User: The target is a bacterial peptidyl-prolyl cis-trans isomerase: MAEITTESGLIYEDVTPGTGDEAKAGQRVSVHYTGWLTDGTKFDSSKDRNDPFAFPLGAGHVIKGWDEGVQGMKTGGVRKLTIPPHLGYGARGAGGVIPPNATLVFEVELLQVS

The starting nanobody is: DVQLVESGGGLVQAGGSLRLSCAASGFTVGLYNMYWGRQAPGKGREWVSGILAKSDTTAYASSVKGRFTISRDNAKNTLYLQMNNLKPEDTALYYCARRIIVNYEDIYWGQGTQVTVSS

A model of the two together, with the target as the first chain:
């Protein structure tokens, strides 16, 4: 699947198209994900703990790149997100894990929409 | 249910030490990124120190680096903060939290333990 750059600067690519329900703002979604820095450092993964992550989509509970990038995924799909700093943690970074001005890379698998 | 219970706070003179504990239940502490935060009276919450899931990688706010040490004991499902060379500006309610990096709001944190450092 081709990479798409949105107006916000988010880059995404559907690695595996989903076939099930579409994720829309206002719904609760459950995902598996892995996140890396651009140098390949893995900083978090729900798969490592076998514990899918659920959140209300479009509600500002997650970084902006996720609230935008998970919308439109279909269940069973895997999407790669490349998130520029302004859609992530900006100049501040996060908890010593995410350095200032970091671009973040995620693979997100949509498990369920409800 | 996820619960975090902090303990070990108290009154201490400047230059002293305290060790804080955060007992976790409802999840395995070693599988999540964990952190300590603090809130001084009348101020917002400040991140203090964190430890990555499944590794011993740690990080510290510049104001505490060299003085504080975060650790965990996976057998006891407990997170620790060793605080040395305490200063009056370290006075705060200290709390632990479970972090999921993409999550802006930490929806699991304890009620905190008070640390008061007298000059």
């Amino acid at each position: 699947m081709a990479e798409i750059t949105t107006e916000s600067g988010l880059i995404y690519e559907d690695v595996t198209p989903g076939t099930g329900d579409e994720a829309k703002a206002g719904q609760r979604v459950s995902v598996h994900y892995t996140g890396w820095l651009t140098d390949g450092t893995k900083f978090d993964s729900s798969k490592d703990r076998n514990d899918p992550f659920a959140f209300p989509l479009g509600a500002g509970h997650v970084i902006k790149g996720w609230d935008e990038g998970v919308q439109g995924m279909k269940t069973g799909g895997v999407r790669k997100l490349t998130i520029p700093p302004h859609l992530g943690y900006g100049a501040r970074g996060a908890g010593g894990v995410i350095p200032p001005n970091a671009t973040l890379v995620f693979e997100v698998e949509l498990l369920q929409v409800s | 249910d996820v619960q975090l219970v902090e303990s070990g706070g108290g009154l201490v003179q400047a230059g002293g030490s305290l060790r804080l504990s955060c007992a976790a239940s409802g999840f395995t502490v070693g599988l999540y990124n964990m952190y300590w935060g603090r809130q001084a009276p009348g101020k917002g919450r400040e991140w203090v120190s964190g430890i990555l899931a499944k590794s011993d990688t740690t990080a510290y706010a510049s104001s505490v680096k060299g003085r504080f040490t975060i650790s965990r004991d996976n057998a006891k499902n407990t997170l620790y903060l060793q605080m040395n060379n305490l200063k009056p500006e370290d006075t705060a309610l200290y709390y632990c939290a479970r972090r999921i990096i993409v999550n802006y709001e930490d929806i699991y944190w304890g009620q905190g333990t008070q640390v008061t450092v007298s000059s």

Reply: All structures and binding effects here are computed estimates, untested by experiment.

User: With each chain numbered sequentially, is a binder with asparagine in place of Tyr32, in CDR1, predicted to be tighter or looser than the start?

Reply: Looser, by prediction. The binder's Tyr32 lies against the target's Arg49 and hydrogen-bonds to its Asp51. Asparagine may be too short to do both, though this variant has no reliable modeled placement.

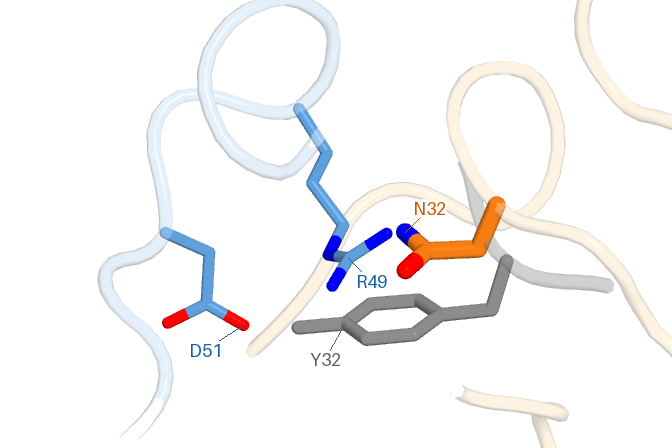
Asparagine (orange) in place of the binder's Tyr32 (gray), with target Arg49 and Asp51 (blue). Dashes in these pictures mark polar contacts in a single prediction; the discussion ignores those that don't recur across predictions.

User: True or false: tryptophan in place of Leu31, in CDR1, weakens predicted binding.

Reply: False; predicted binding barely shifts. Leucine touches Arg49 in a target helix, and tryptophan also reaches neighboring Asp48, to no evident benefit. Leucine stays.

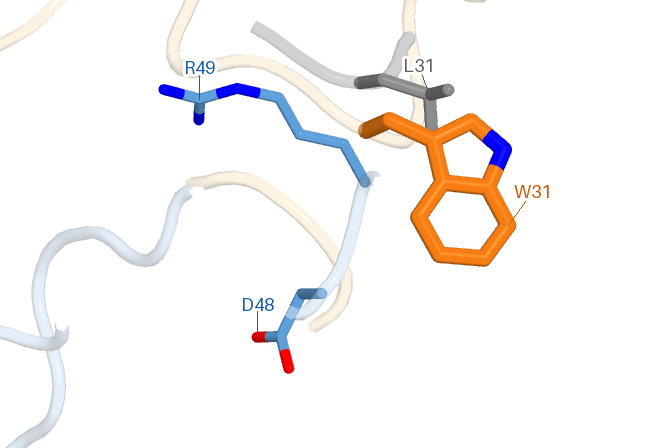
Tryptophan in place of Leu31, with target Asp48 and Arg49.

User: Would you keep or drop the variant with valine in place of Tyr32?

Reply: Drop it; predicted binding suffers. How it sits on the target is uncertain, but valine has neither a ring to cover the target's Arg49 nor a hydroxyl to offer Asp51.

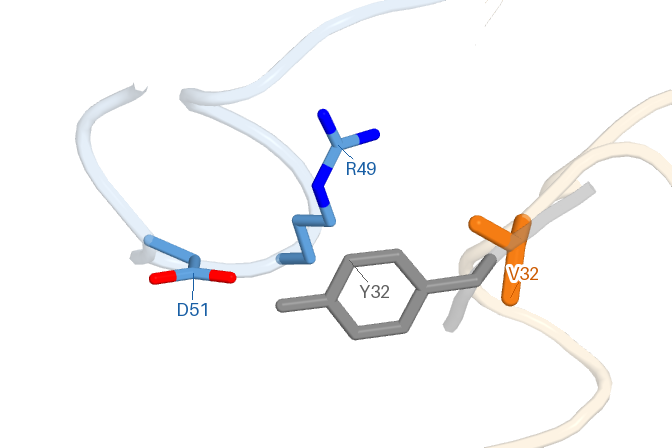
Valine in place of Tyr32, with target Arg49 and Asp51.

User: Would you expect phenylalanine in place of Leu31 to help the binder engage the target?

Reply: No, modeled engagement seems unaffected. Phenylalanine rests on the target's Arg49 just as leucine does, so the substitution is not carried forward.

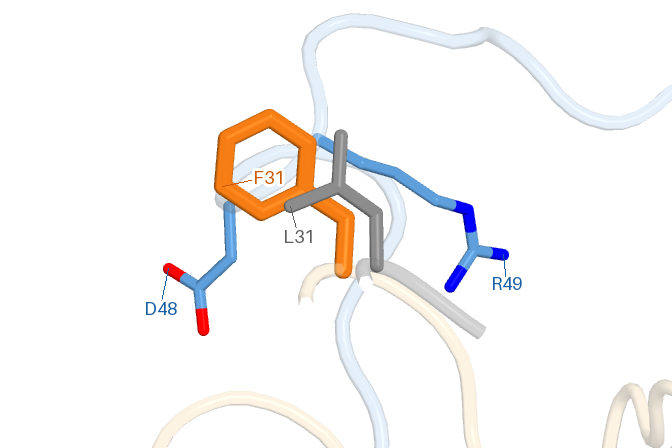
Phenylalanine in place of Leu31, with target Asp48 and Arg49.

User: Does histidine in place of Tyr104, in CDR3, give a tighter or looser modeled binder?

Reply: Neither; predicted affinity is about the same, and tyrosine stays. Both residues form a backbone-to-backbone hydrogen bond with the target's His61 and contact its Val62 and Ile63. Histidine gives up contact with target Tyr89 and a hydrogen bond to the Gly88 backbone, but adds packing against His61. The shared contacts may matter most.

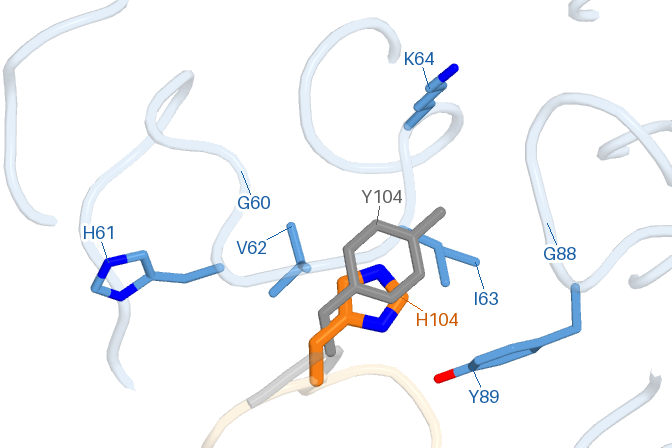
Histidine in place of Tyr104, with target His61, Val62, Ile63, Gly88 and Tyr89.

User: True or false: arginine in place of Tyr32 weakens predicted binding.

Reply: True, it is predicted to weaken. Arginine could in principle pair with the target's Asp51, but would bring positive charge near Arg49. The modeled arrangement is too uncertain to confirm either effect.

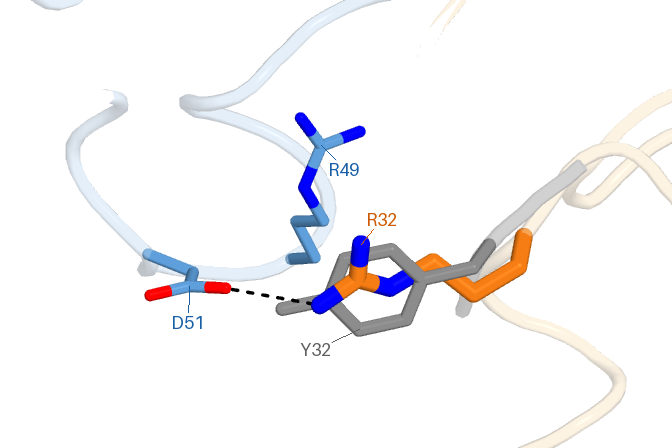
Arginine in place of Tyr32, with target Arg49 and Asp51.

User: Would you keep or drop serine in place of Asn103, in CDR3?

Reply: Keep it; predicted binding improves, making this variant the current lead. Both residues touch Phe53 on a target strand, while the binder's Ile101 stops packing against target Asp44. These contacts don't explain the gain, though a smaller side chain may fit the loop more easily.

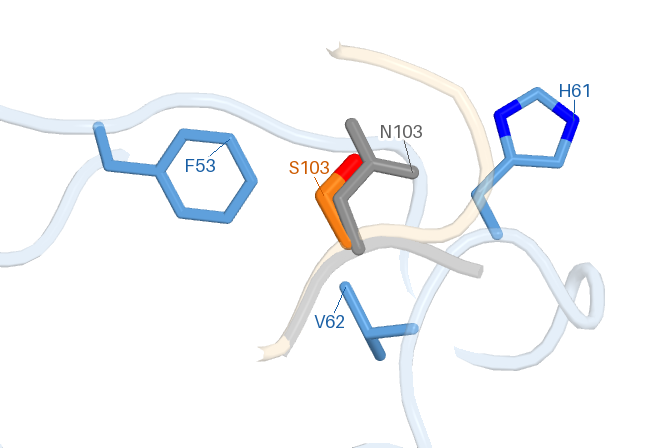
Serine in place of Asn103, with target Phe53, His61 and Val62.

User: Would you expect lysine in place of Tyr32 to help the current lead?

Reply: No, it is expected to hinder engagement severely. Lysine forms a salt bridge with the target's Asp51, but replaces tyrosine's packing against Arg49 with a nearby like charge, which may outweigh it. The binder's Trp47 also loses a hydrogen bond to the backbone of target Gly95, and new bonds to target Asp44 and Asp48 do not compensate.

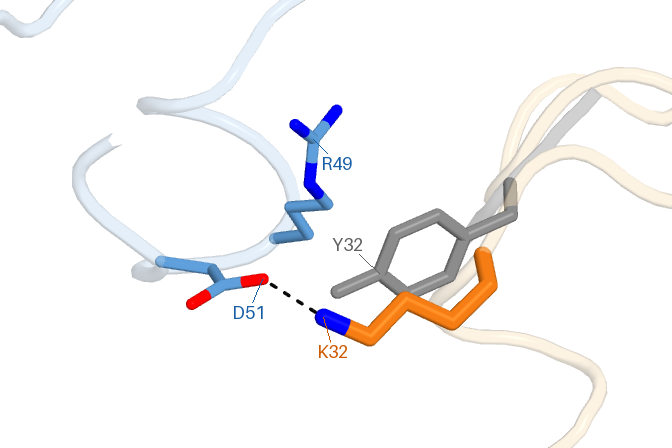
Lysine in place of Tyr32, with target Arg49 and Asp51.

User: Relative to the current lead, is the variant with glycine in place of Arg99, in CDR3, predicted to be tighter or looser?

Reply: Looser, in the predictions. Arginine hydrogen-bonds to the target's Tyr89, whereas glycine makes no lasting contact and may leave the loop more flexible. The binder's Tyr35 picks up target Val97, which is apparently not enough.

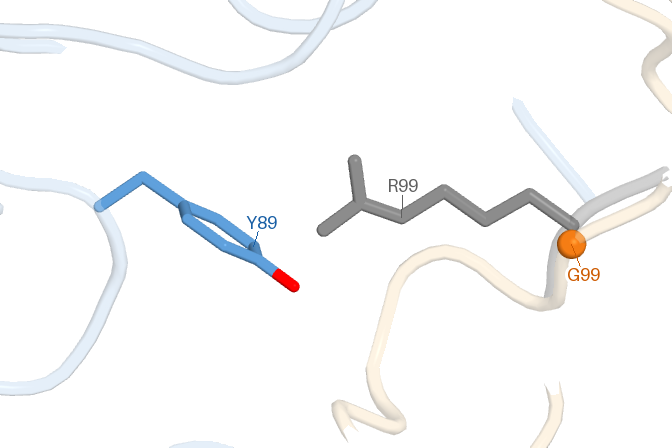
Glycine in place of Arg99, with target Tyr89.

User: True or false: aspartate in place of Tyr32 weakens predicted binding.

Reply: True, predicted binding becomes much weaker. No dependable bound arrangement emerges, but removing the ring and placing negative charge near the target's Asp51 are plausible causes.

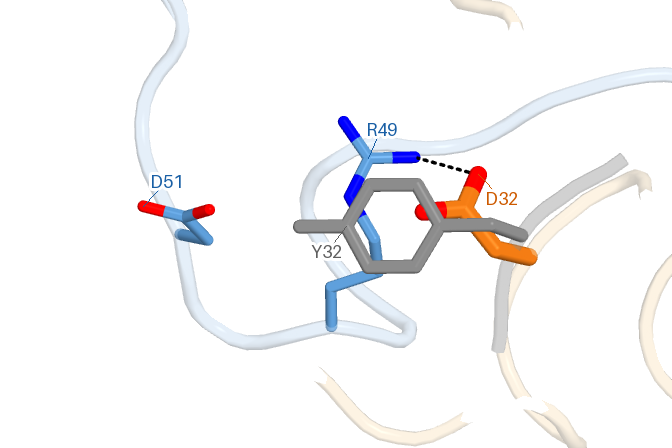
Aspartate in place of Tyr32, with target Arg49 and Asp51.

User: Would you keep or drop glutamate in place of Ile100, in CDR3?

Reply: Drop it; computed binding suffers. Isoleucine sits against the target's Tyr33 and Phe53. Glutamate keeps the Phe53 contact, hydrogen-bonds to that tyrosine and forms a salt bridge with target Arg49, but also approaches the negatively charged Asp44. That repulsion, along with lost packing between binder Val102 and target Ile63, may outweigh the new bonds.

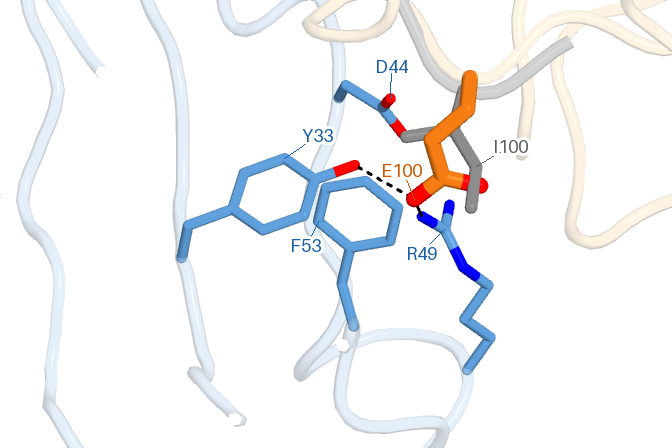
Glutamate in place of Ile100, with target Tyr33, Asp44, Arg49 and Phe53.

User: Would you expect threonine in place of Ser103 to help?

Reply: No, it is predicted to hinder engagement. Threonine still touches the target's Phe53, but binder Val102 no longer packs against target Ile63. Since serine also outranks asparagine, room here may be limited.

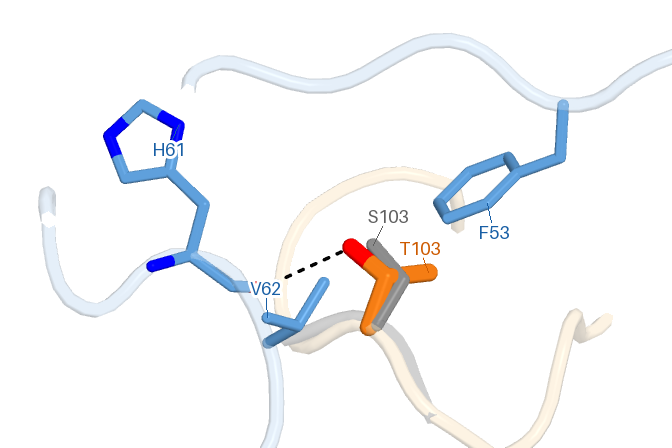
Threonine in place of Ser103, with target Phe53, His61 and Val62.

User: Is modeled binding tighter or looser with tyrosine in place of Leu31?

Reply: Neither; predicted affinity roughly matches the current lead, which keeps leucine. Tyrosine meets the target's Arg49 like the other residues tried here, suggesting that various bulky side chains can serve.

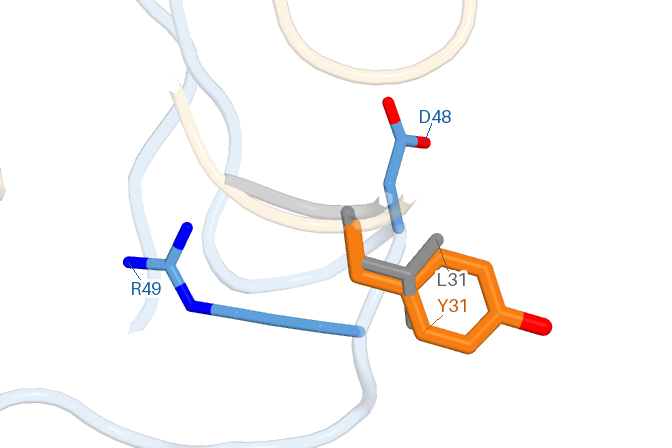
Tyrosine in place of Leu31, with target Asp48 and Arg49.

User: True or false: threonine in place of Glu105, in CDR3, weakens predicted binding.

Reply: False, predicted binding strengthens, and this variant becomes the current lead. Both residues lie against the target's His61. Elsewhere, binder Tyr35 gains contact with target Val97, and binder Tyr104 loses contact with target Tyr89. Shedding a long, charged side chain may help, but the contacts offer no clear explanation.

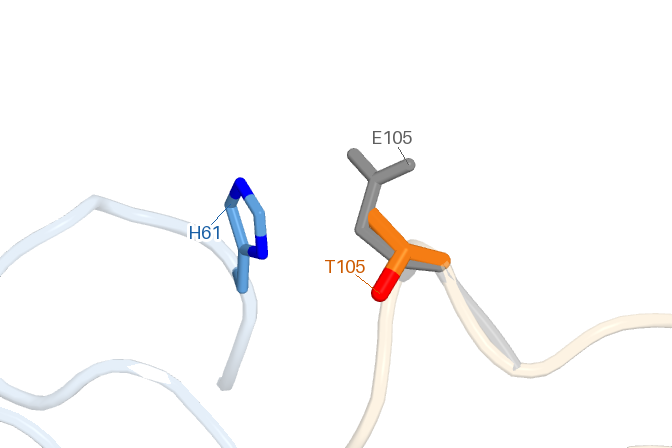
Threonine in place of Glu105, with target His61.

User: Would you keep or drop tyrosine in place of the binder's Asn33, in CDR1?

Reply: Keep it; predicted binding improves, so it joins the current lead. Asparagine hydrogen-bonds to the backbone of target Phe43. Tyrosine instead bonds to the backbone of target Gly95 and lies against Gly95 and Val97, a glycine-rich loop whose exposed backbone plausibly suits a flat ring with a hydroxyl.

Elsewhere, binder Lys54 gains a salt bridge with target Asp48, and the binder's Leu31 backbone and Arg99 gain hydrogen bonds to target Arg49 and Tyr89, respectively. Binder Tyr35 and Ile101 both let go of Val97, so the benefit may reflect a wider adjustment.

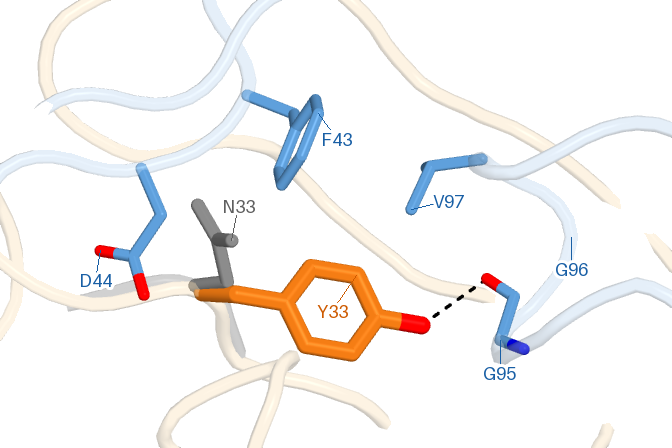
Tyrosine in place of Asn33, with target Phe43, Gly95, Gly96 and Val97.

User: Would you expect tryptophan in place of Ile100 to help?

Reply: No, it is predicted to hinder engagement greatly. In the current lead, isoleucine touches the target's Phe53, while tryptophan also reaches the target's Tyr33, Arg49 and Asp51. However, binder Val102 trades its packing against target Ile63 for Phe53, and binder Lys54 loses its salt bridge. The large ring may push the interface out of register.

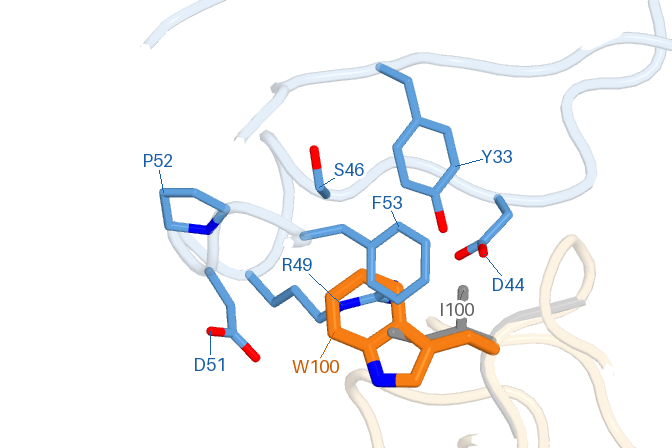
Tryptophan in place of Ile100, with target Tyr33, Arg49, Asp51 and Phe53.

User: Which design ranks best overall?

Reply: The one with tyrosine in place of Asn33, serine in place of Asn103 and threonine in place of Glu105. It is predicted to bind far better than the start, with a confidently modeled interface: DVQLVESGGGLVQAGGSLRLSCAASGFTVGLYYMYWGRQAPGKGREWVSGILAKSDTTAYASSVKGRFTISRDNAKNTLYLQMNNLKPEDTALYYCARRIIVSYTDIYWGQGTQVTVSS

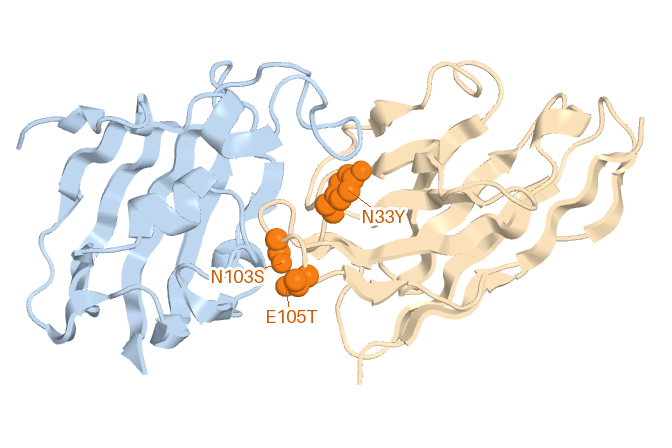
The final complex, with the target pale blue, the binder pale orange and the substituted side chains as orange spheres.

User: What does this target want from a binder?

Reply: The predictions favor a CDR3 with medium-sized hydrophobic side chains: Ile100 against the target's Phe53, Ile101 against its Phe43 and Ile98, and Val102 against its Ile63, Trp66 and Phe106. Backbone hydrogen bonds from binder residues 101, 102 and 104 anchor this loop. Around them, the preferred residues are arginine at 99, small serine at 103 and neutral threonine at 105.

In CDR1, they favor two tyrosines: Tyr32 for the target's Arg49 and Asp51, and Tyr33 for its Gly95 to Val97 loop, which binder Trp47, Leu52 and Ala59 also contact. Binder position 31 tolerates leucine or an aromatic residue, and 104 accepts tyrosine or histidine.

They disfavor small or charged replacements at 32, glycine at 99, negative charge or great bulk at 100, and threonine or asparagine at 103. Extra contacts alone do not ensure better predicted binding, particularly when they bring like charges together or cost binder Val102 its packing against target Ile63.